# Side-chain replacements in a nanobody against a Phytomonas nicotinamidase

A tryptophan, preceded in its loop by a proline and two glycines, marked one side of the site on this nicotinamidase from an unclassified Phytomonas. Further loops and neighboring helices completed the surface. All structures and binding effects described here were computed, and none was measured.

Target sequence, possibly a single domain: METINPKTDALLVVDVQNDFALPTGALYVPHSEALIPKINQLLSQHTFRICVGTQDWHPNNHSSFKTYGGPWPVHCIRGTHGAALHADLNEAYLQAIIRKGTLAELESYSAFFDTNGGATGLEGLLCSLGVRRVVVCGIALDYCVFETVKSAVSCGFEVLVLEDLCQALSDESGGKAMEEMRAAGVKVLLSSELCSPKKDDKGQFNV

Starting nanobody: QVQLQESGGGLVQPGGSLRLSCAASGTTFSESDMGWYRQAPGKERELVASIFPTGYTLYAESVEGRFTISRDNVKNTLYLQMNSLKPEDTAMYYCRDFNTNSWGQGTQVTVSS

Structure prediction before any mutation:
């Protein structure tokens, strides 16, 4: 059991966007839509210092697209339905949104940094709020979640990953991602292994 | 500096096989997304296959089932196994490190009856 510290723990909800989570999405990750009710339940059951959503937010000429020589179909074009957070994700719980991959020449699988080391601002946001530990869920376990987790470790955060609230593109690369995260000191847990601290007589969390 | 050196190209008959290698130096290879591109005469350079640090691979439709990308993070080497080669696979093949946007010099593959 891991007790959530509402003063120092943040939740990162990675890339729960229409292009990844709808069967009609341009880069649909099979079974990822089933995460959304579970993520909503997590959000309602625990108090974090901050809950942050992330979005791929590409210009229409992004270098990652096949039409511009990259490996991916066109997806998550900024301001379009495909880039929007899935409508069933309860955004009322998200205090901040970090948009990434916004420059045509640079990919940013990590929510913290682009491939050139340029910061998204997420590290600064979390540090300014006194965050010491991040809890990570979302899409895809073997891509954006993986790179976000690696960046979080390199920034000095303690990291928890909720394996039942992540979806991989494949079982093999998902398994390798999990092995590498554990080797880096990341705790891999089920969401059912989280608990909230008790409140004192004034209704404040006892942490 | 990042250096990428391809090898293993050559002349082969239709239906044959080749294995390309790309030796990498001056980079953190195990952390990089890597890919193979090809360029036929008079055509634009196109992505053939890519492989991510987690081992996830993507293939162009024209080569899926015939080509296999792989990597050896101990030897810092990227591979492309090309089976059931066709004349339309004739091209200069390039290795790319996506993280540094570095390219190799290329190796020629010619498939001719």
């Amino acid at each position: 059991m891991e007790t959530i510290n509402p003063k120092t723990d943040a939740l990162l909800v990675v890339d729960v966007q229409n292009d990844f989570a709808l069967p009609t999405g341009a880069l649909y990750v099979p079974h990822s839509e089933a995460l959304i009710p579970k993520i909503n339940q997590l959000l309602s059951q625990h108090t974090f210092r901050i809950c942050v959503g992330t979005q791929d937010w590409h210009p229409n000429n992004h270098s990652s697209f096949k039409t511009y020589g990259g490996p991916w179909p066109v997806h998550c074009i900024r301001g379009t339905h495909g880039a929007a957070l899935h409508a069933d994700l309860n955004e009322a719980y998200l205090q901040a949104i970090i948009r990434k991959g916004t420059l045509a020449e640079l990919e940013s699988y990590s929510a913290f940094f682009d491939t050139n080391g340029g910061a998204t601002g997420l590290e600064g946001l979390l540090c300014s709020l006194g965050v010491r530990r991040v809890v990570v869920c979302g899409i895809a376990l073997d891509y954006c979640v993986f790179e976000t987790v690696k960046s979080a470790v390199s920034c000095g955060f303690e990291v928890l990953v909720l394996e039942d609230l992540c979806q991989a593109l494949s079982d093999e690369s998902g398994g390798k991602a999990m092995e590498e995260m554990r080797a880096a000191g990341v705790k891999v847990l089920l969401s059912s292994e989280l608990c909230s601290p008790k409140k004192d007589d004034k209704g404040q969390f006892n942490v | 500096q990042v250096q990428l050196q391809e090898s293993g190209g050559g002349l082969v008959q239709p239906g044959g096989s080749l294995r390309l290698s790309c030796a990498a130096s001056g980079t953190t290879f195990s952390e990089s997304d890597m890919g193979w591109y090809r360029q036929a005469p008079g055509k634009e350079r196109e992505l053939v296959a890519s492989i991510f640090p987690t081992g996830y691979t993507l293939y162009a439709e024209s080569v899926e089932g015939r080509f296999t990308i792989s990597r050896d993070n101990v030897k810092n080497t990227l591979y492309l196994q090309m089976n059931s080669l066709k004349p339309e696979d004739t091209a200069m093949y390039y290795c790319r490190d996506f993280n540094t946007n570095s390219w190799g010099q290329g190796t020629q593959v010619t498939v001719s009856s």

Numbering runs sequentially along each chain and follows no antibody scheme. Initially, the binder's framework Y37 hydrogen-bonded to the backbone of target G69, and its framework L47 lay against target P71. Its CDR2 spanned the surface from target W72 to target A177. Each trial applied scripted replacements to the binder and was compared with the working design, the best obtained up to that point.

## S32N and N99D

In the binder, S32 of CDR1 had no steady contact, and N99 of CDR3 grazed target T115. Predicted affinity decreased sharply, and the variant could not be placed reliably. Such sparse original contacts did not explain the loss.

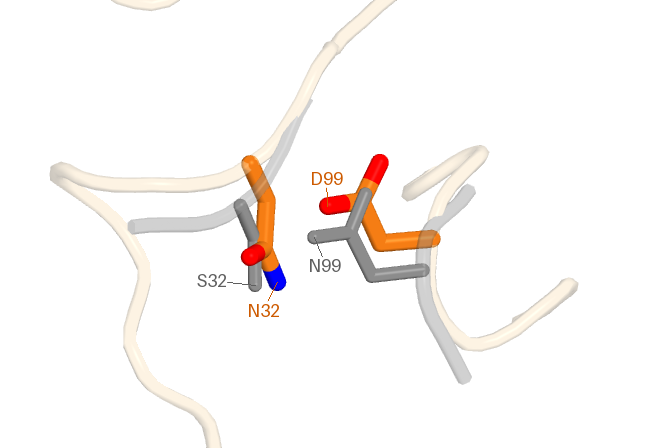
S32N and N99D, with no target residue near enough to draw; close-ups show old side chains in gray, new ones in orange and target residues in blue. The close-ups each come from a single predicted structure, whose polar contacts are dashed; some don't hold up in repeat predictions, and the text doesn't count them.

## S50V and F98L

Binder S50 in CDR2 only brushed target P71, while binder F98 rested on it. The modelled interface improved, and both replacements were kept. V50 and L98 each packed against the proline, and binder R96 gained a hydrogen bond to the backbone of target G69. Valine probably suited the nonpolar ring better than serine, although the two effects were not separated.

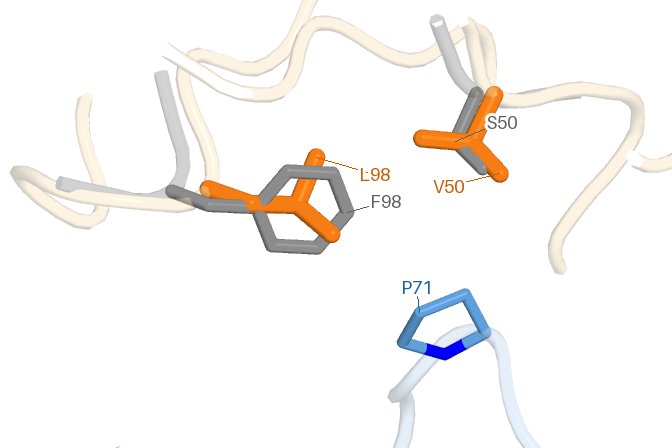
S50V and F98L beside target P71.

## D33I and Y56F

Binder D33 in CDR1 lightly touched target Y109 and Y143, and binder Y56 in CDR2 lay against target W72, L169 and S170. The pair was computed to be strongly unfavorable, with no dependable binding geometry. Each replacement removed a polar group, and either could have been responsible.

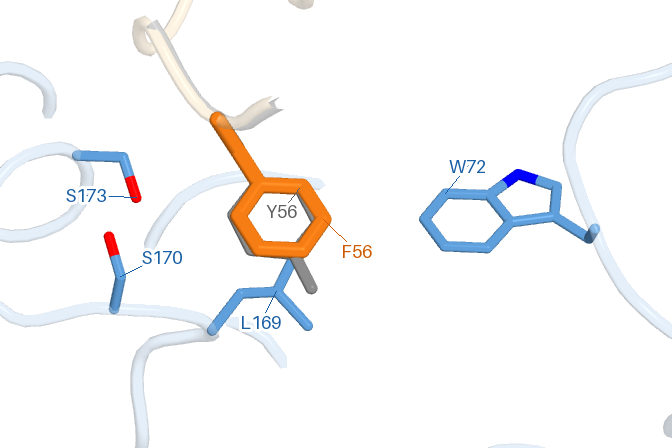
Y56F overlaid on the working design's pose, with target W72, L169, S170 and S173.

## Y56W and R96L

Binder Y56 contacted target W72, L169 and S170, while binder R96 in CDR3 bonded to the backbone of target G69. This variant came out far behind in the prediction, its placement uncertain. Leucine cannot supply arginine's side-chain hydrogen bond, and tryptophan may have been too bulky.

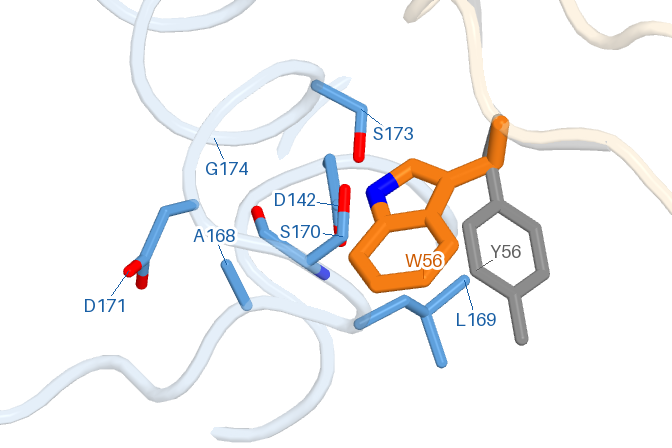
Y56W overlaid on the working design's pose, near target D142, L169, S170 and S173.

## V50L and Y56I

Binder V50 sat on target P71, and binder Y56 on target W72, L169 and S170. The modelled interface deteriorated greatly, and no convincing pose emerged. A longer side chain may have crowded the proline, or isoleucine may have substituted poorly for a flat ring.

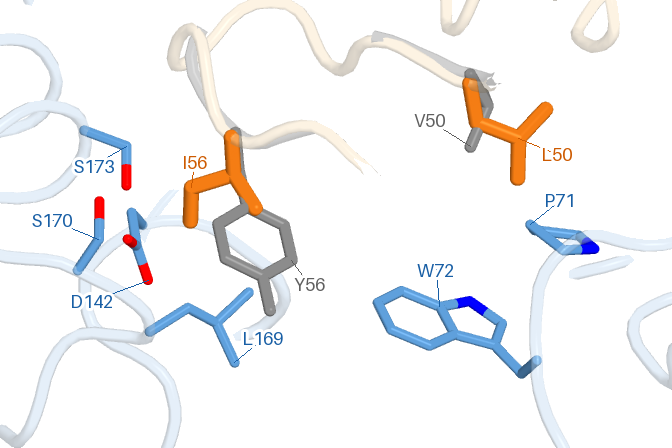
V50L and Y56I overlaid on the working design's pose, near target P71, W72, L169 and S170.

## L98G and N99S

Binder L98 packed against target P71, and binder N99 just reached target T115. Predicted affinity fell steeply, and the binding orientation was unresolved. Glycine removed a nonpolar side chain and may also have loosened CDR3.

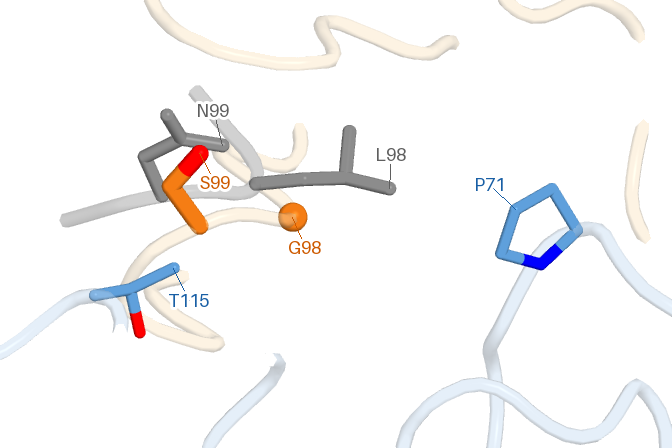
L98G and N99S with target P71 and T115.

## D33Y and L58I

Binder D33 made only glancing contact with target Y109 and Y143, while binder L58 in CDR2 covered target P71 and W72. The variant came out ahead in the prediction and became the working design.

Y33 packed against both target tyrosines and target E147, to which it also hydrogen-bonded. I58 retained leucine's partners. Binder F52 gained contact with target L169, whereas binder T54 and L98 lost their packing on target S173 and P71, respectively. Tyrosine plausibly suited this patch by offering a ring to the aromatic residues and a hydroxyl to the glutamate, which aspartate would tend to repel. Its contribution was not isolated, however.

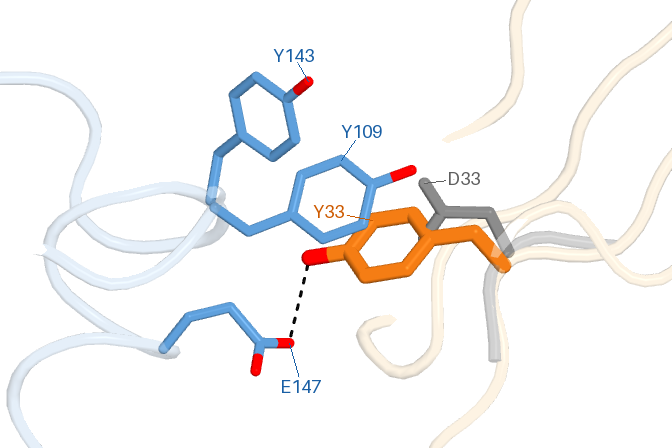
D33Y among target Y109, Y143 and E147.

## F52M and T54N

In CDR2, binder F52 contacted target W72, Y143 and L169. Binder T54 bonded to the backbone of target D142 and packed against that residue, F146 and A177. Computation found the pair highly unfavorable and gave no trustworthy pose. Methionine lacked a rigid ring, and asparagine was perhaps too polar for its surroundings.

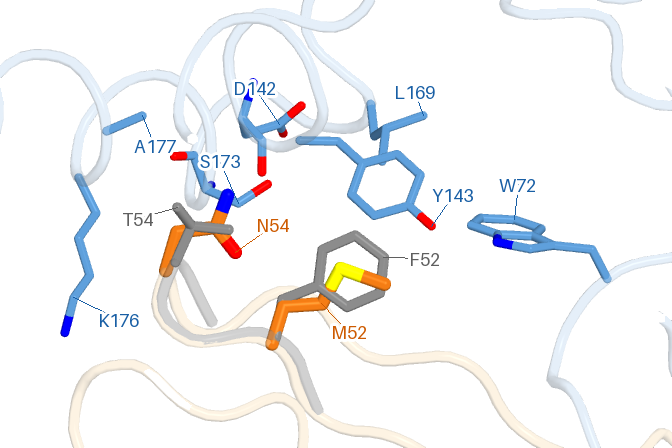
F52M and T54N overlaid on the working design's pose, near target W72, D142, Y143, L169 and A177.

## V50P and F52M

Binder V50 now only skimmed target P71, while binder F52 lay among target W72, Y143 and L169. Predicted affinity dropped markedly, again without a reliable placement. The recurrence of F52M suggested a need for the ring, although proline could itself have distorted the binder's backbone.

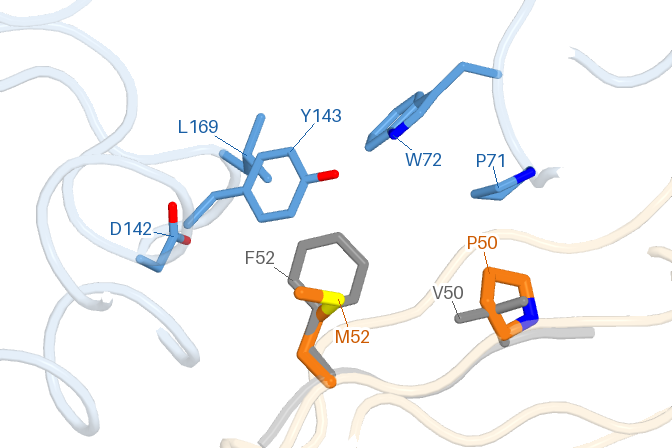
V50P and F52M overlaid on the working design's pose, near target P71, W72, Y143 and L169.

## I58L and N99D

Binder I58 rested on target P71 and W72, and binder N99 brushed target Y109 and T115. The modelled interface deteriorated severely. L58 kept only the tryptophan contact, while D99 touched the same residues as asparagine. Since earlier working designs had accommodated L58, the added negative charge may have mattered as well as the lost packing.

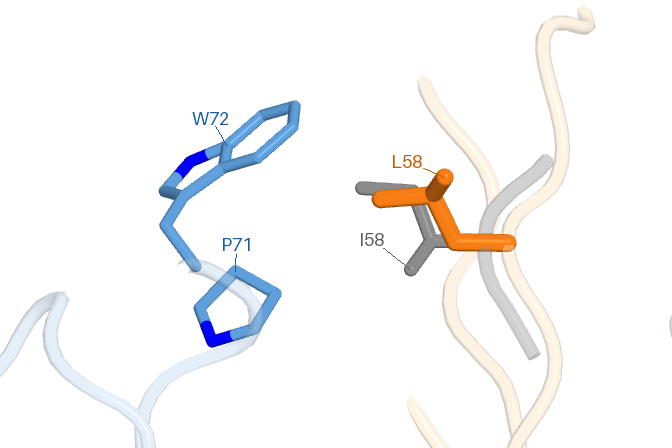
I58L beside target P71 and W72.

## T28I and T54V

Binder T28 in CDR1 had no steady partner. Binder T54 contacted target D142, F146 and A177, with a hydrogen bond to the D142 backbone. Predicted affinity increased, and both replacements were carried forward.

V54 gave up the hydrogen bond but kept the packing and extended it to target K176. Binder E31 gained a salt bridge with target K150, while I28 remained without a steady contact. Valine has nearly threonine's shape with a methyl replacing the hydroxyl, which probably suited these largely nonpolar helix surfaces. An indirect effect of I28 could not be excluded.

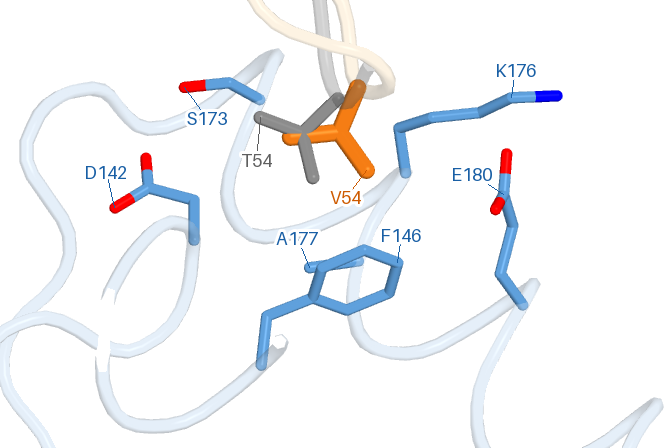
T54V with target D142, F146, K176 and A177.

## L98R and N99G

Binder L98 grazed target Y109, and binder N99 grazed target Y109 and T115. The prediction put this variant far behind. R98 nevertheless packed on target P71, formed a salt bridge with target E107 and hydrogen-bonded to target Y109. G99 lay loosely by target T115 and N116, and binder F52 lost target L169. That loss or a more flexible CDR3 may have outweighed the new bonds.

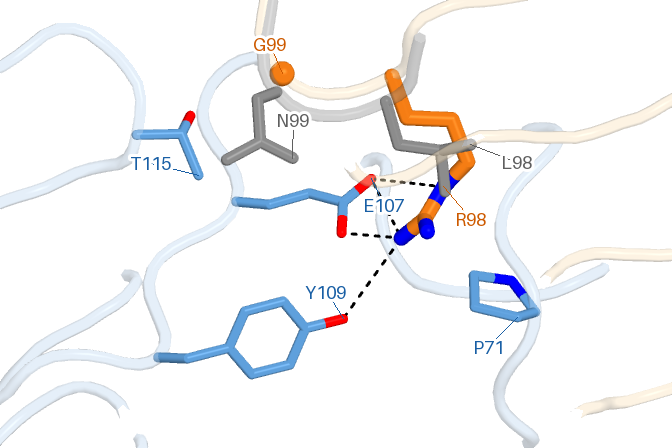
L98R and N99G with target P71, E107, Y109 and T115.

## F52A and Y56R

Binder F52 packed against target W72, Y143 and L169, and binder Y56 against target L169 and S170. The change was computed to be very unfavorable, leaving the pose in doubt. Removing both rings probably stripped away much of the nonpolar cover around target L169.

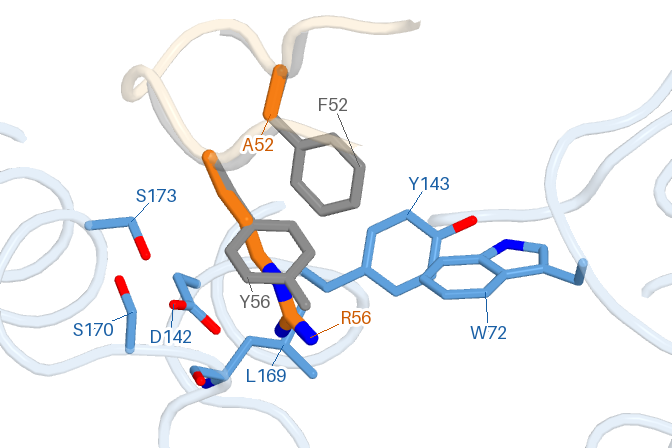
F52A and Y56R overlaid on the working design's pose, near target W72, Y143, L169 and S170.

## Y33D and Y56F

Binder Y33 engaged target Y109, Y143 and E147, while binder Y56 lay on target L169 and S170. A large decrease in predicted affinity followed. D33 merely brushed target Y109. F56 kept its predecessor's contacts and added target W72. Binder F52 lost target L169 and, with binder L98, settled against target P71. The depleted contacts at position 33 seemed the likelier cause.

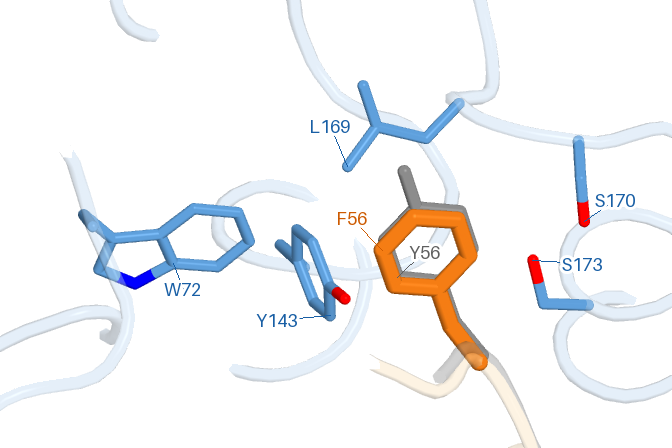
Y56F near target W72, L169 and S170.

## Y33D and I58L

Binder Y33 lay against target Y109 and Y143 and bonded to target E147, and binder I58 covered target P71 and W72. With both starting residues restored, the modelled interface deteriorated greatly. D33 hydrogen-bonded to the two target tyrosines, and L58 kept both partners. Binder F52 again exchanged target L169 for P71, while binder Y56 and L98 gained target W72 and P71, respectively. These additions apparently could not make up for tyrosine's packing and glutamate bond.

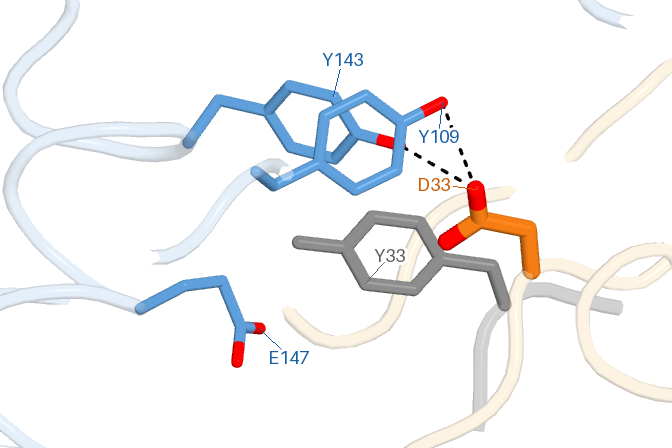
Y33D with target Y109, Y143 and E147.

## Y33I and N99T

Binder Y33 contacted target Y109, Y143 and E147, and binder N99 lightly touched target Y109 and T115. The pair came out far behind in the prediction. I33 packed only on target Y109, and T99 brushed target T115. Binder L98 regained target P71, but binder F52 lost target L169. Nonpolar character alone seemed insufficient at position 33, since isoleucine lacked both tyrosine's reach and its hydroxyl.

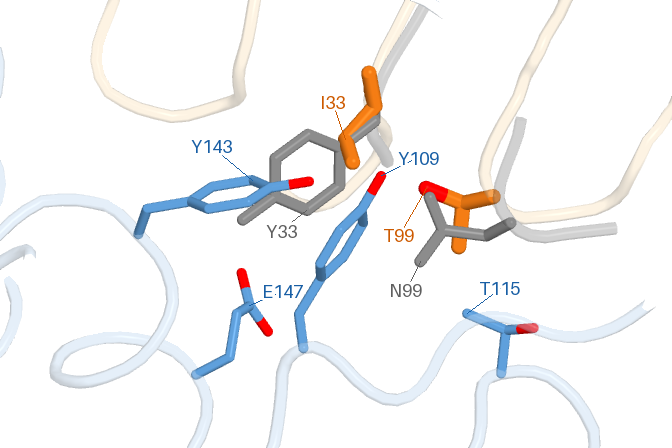
Y33I and N99T with target Y109, T115, Y143 and E147.

## V54L and N99I

Binder V54 sat among target D142, F146, K176 and A177, while binder N99 skimmed target Y109 and T115. Predicted affinity decreased. L54 added target E180 to its contacts, and I99 packed against target Y109. The contacts did not explain the decline, although leucine may have fitted less well beside the charged glutamate.

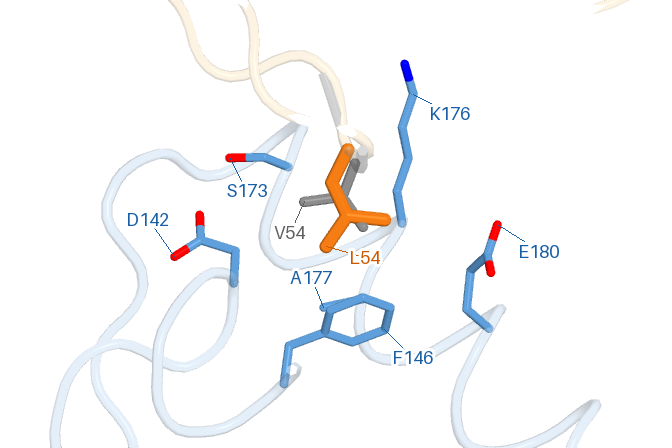
V54L with target D142, F146, K176, A177 and E180.

## F52Y and N99D

Binder F52 rested against target W72, Y143 and L169, and binder N99 just reached target Y109 and T115. The combination was computed to be strongly unfavorable, and no credible pose was found. A hydroxyl may have been hard to bury at position 52, but N99D had also accompanied two earlier large losses.

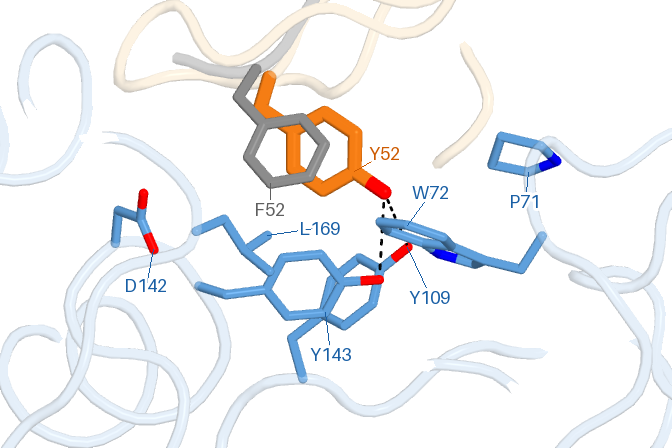
F52Y near target P71, W72, Y143 and L169.

## The resulting design

The best design overall carried T28I, D33Y, S50V, T54V, L58I and F98L. Its interface was modelled with confidence, and it came out far ahead of the starting nanobody in the prediction.

Final sequence: QVQLQESGGGLVQPGGSLRLSCAASGTIFSESYMGWYRQAPGKERELVAVIFPVGYTIYAESVEGRFTISRDNVKNTLYLQMNSLKPEDTAMYYCRDLNTNSWGQGTQVTVSS

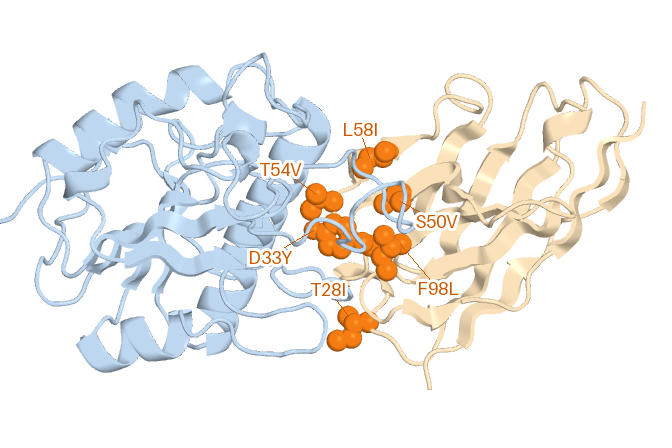
The final complex, with the target in pale blue, the binder in pale orange and side chains differing from the start as orange spheres.

## What the predictions favor at this site

Because replacements came in pairs, preferences at single positions remain inferences. Around target P71 and W72, the predictions favored aliphatic side chains at binder L47, V50 and I58, with binder Y37 and R96 hydrogen-bonding to the backbone of target G69. Binder F52 and Y56 supplied rings around target L169, with F52 also reaching target W72 and Y143. The patch formed by target Y109, Y143 and E147 was best served by tyrosine at binder position 33, combining a ring with a hydrogen-bond donor. A small, branched valine suited binder position 54 beside target F146 and A177, and binder E31 complemented the charge of target K150.

The predictions argued against aspartate or isoleucine at binder position 33, longer side chains at 50 and 54, and glycine in place of binder L98 or N99. Every variant that altered binder F52, Y56 or N99 fell behind, although N99's light contacts did not show why it should matter. Additional contacts, even a salt bridge, did not guarantee higher predicted affinity.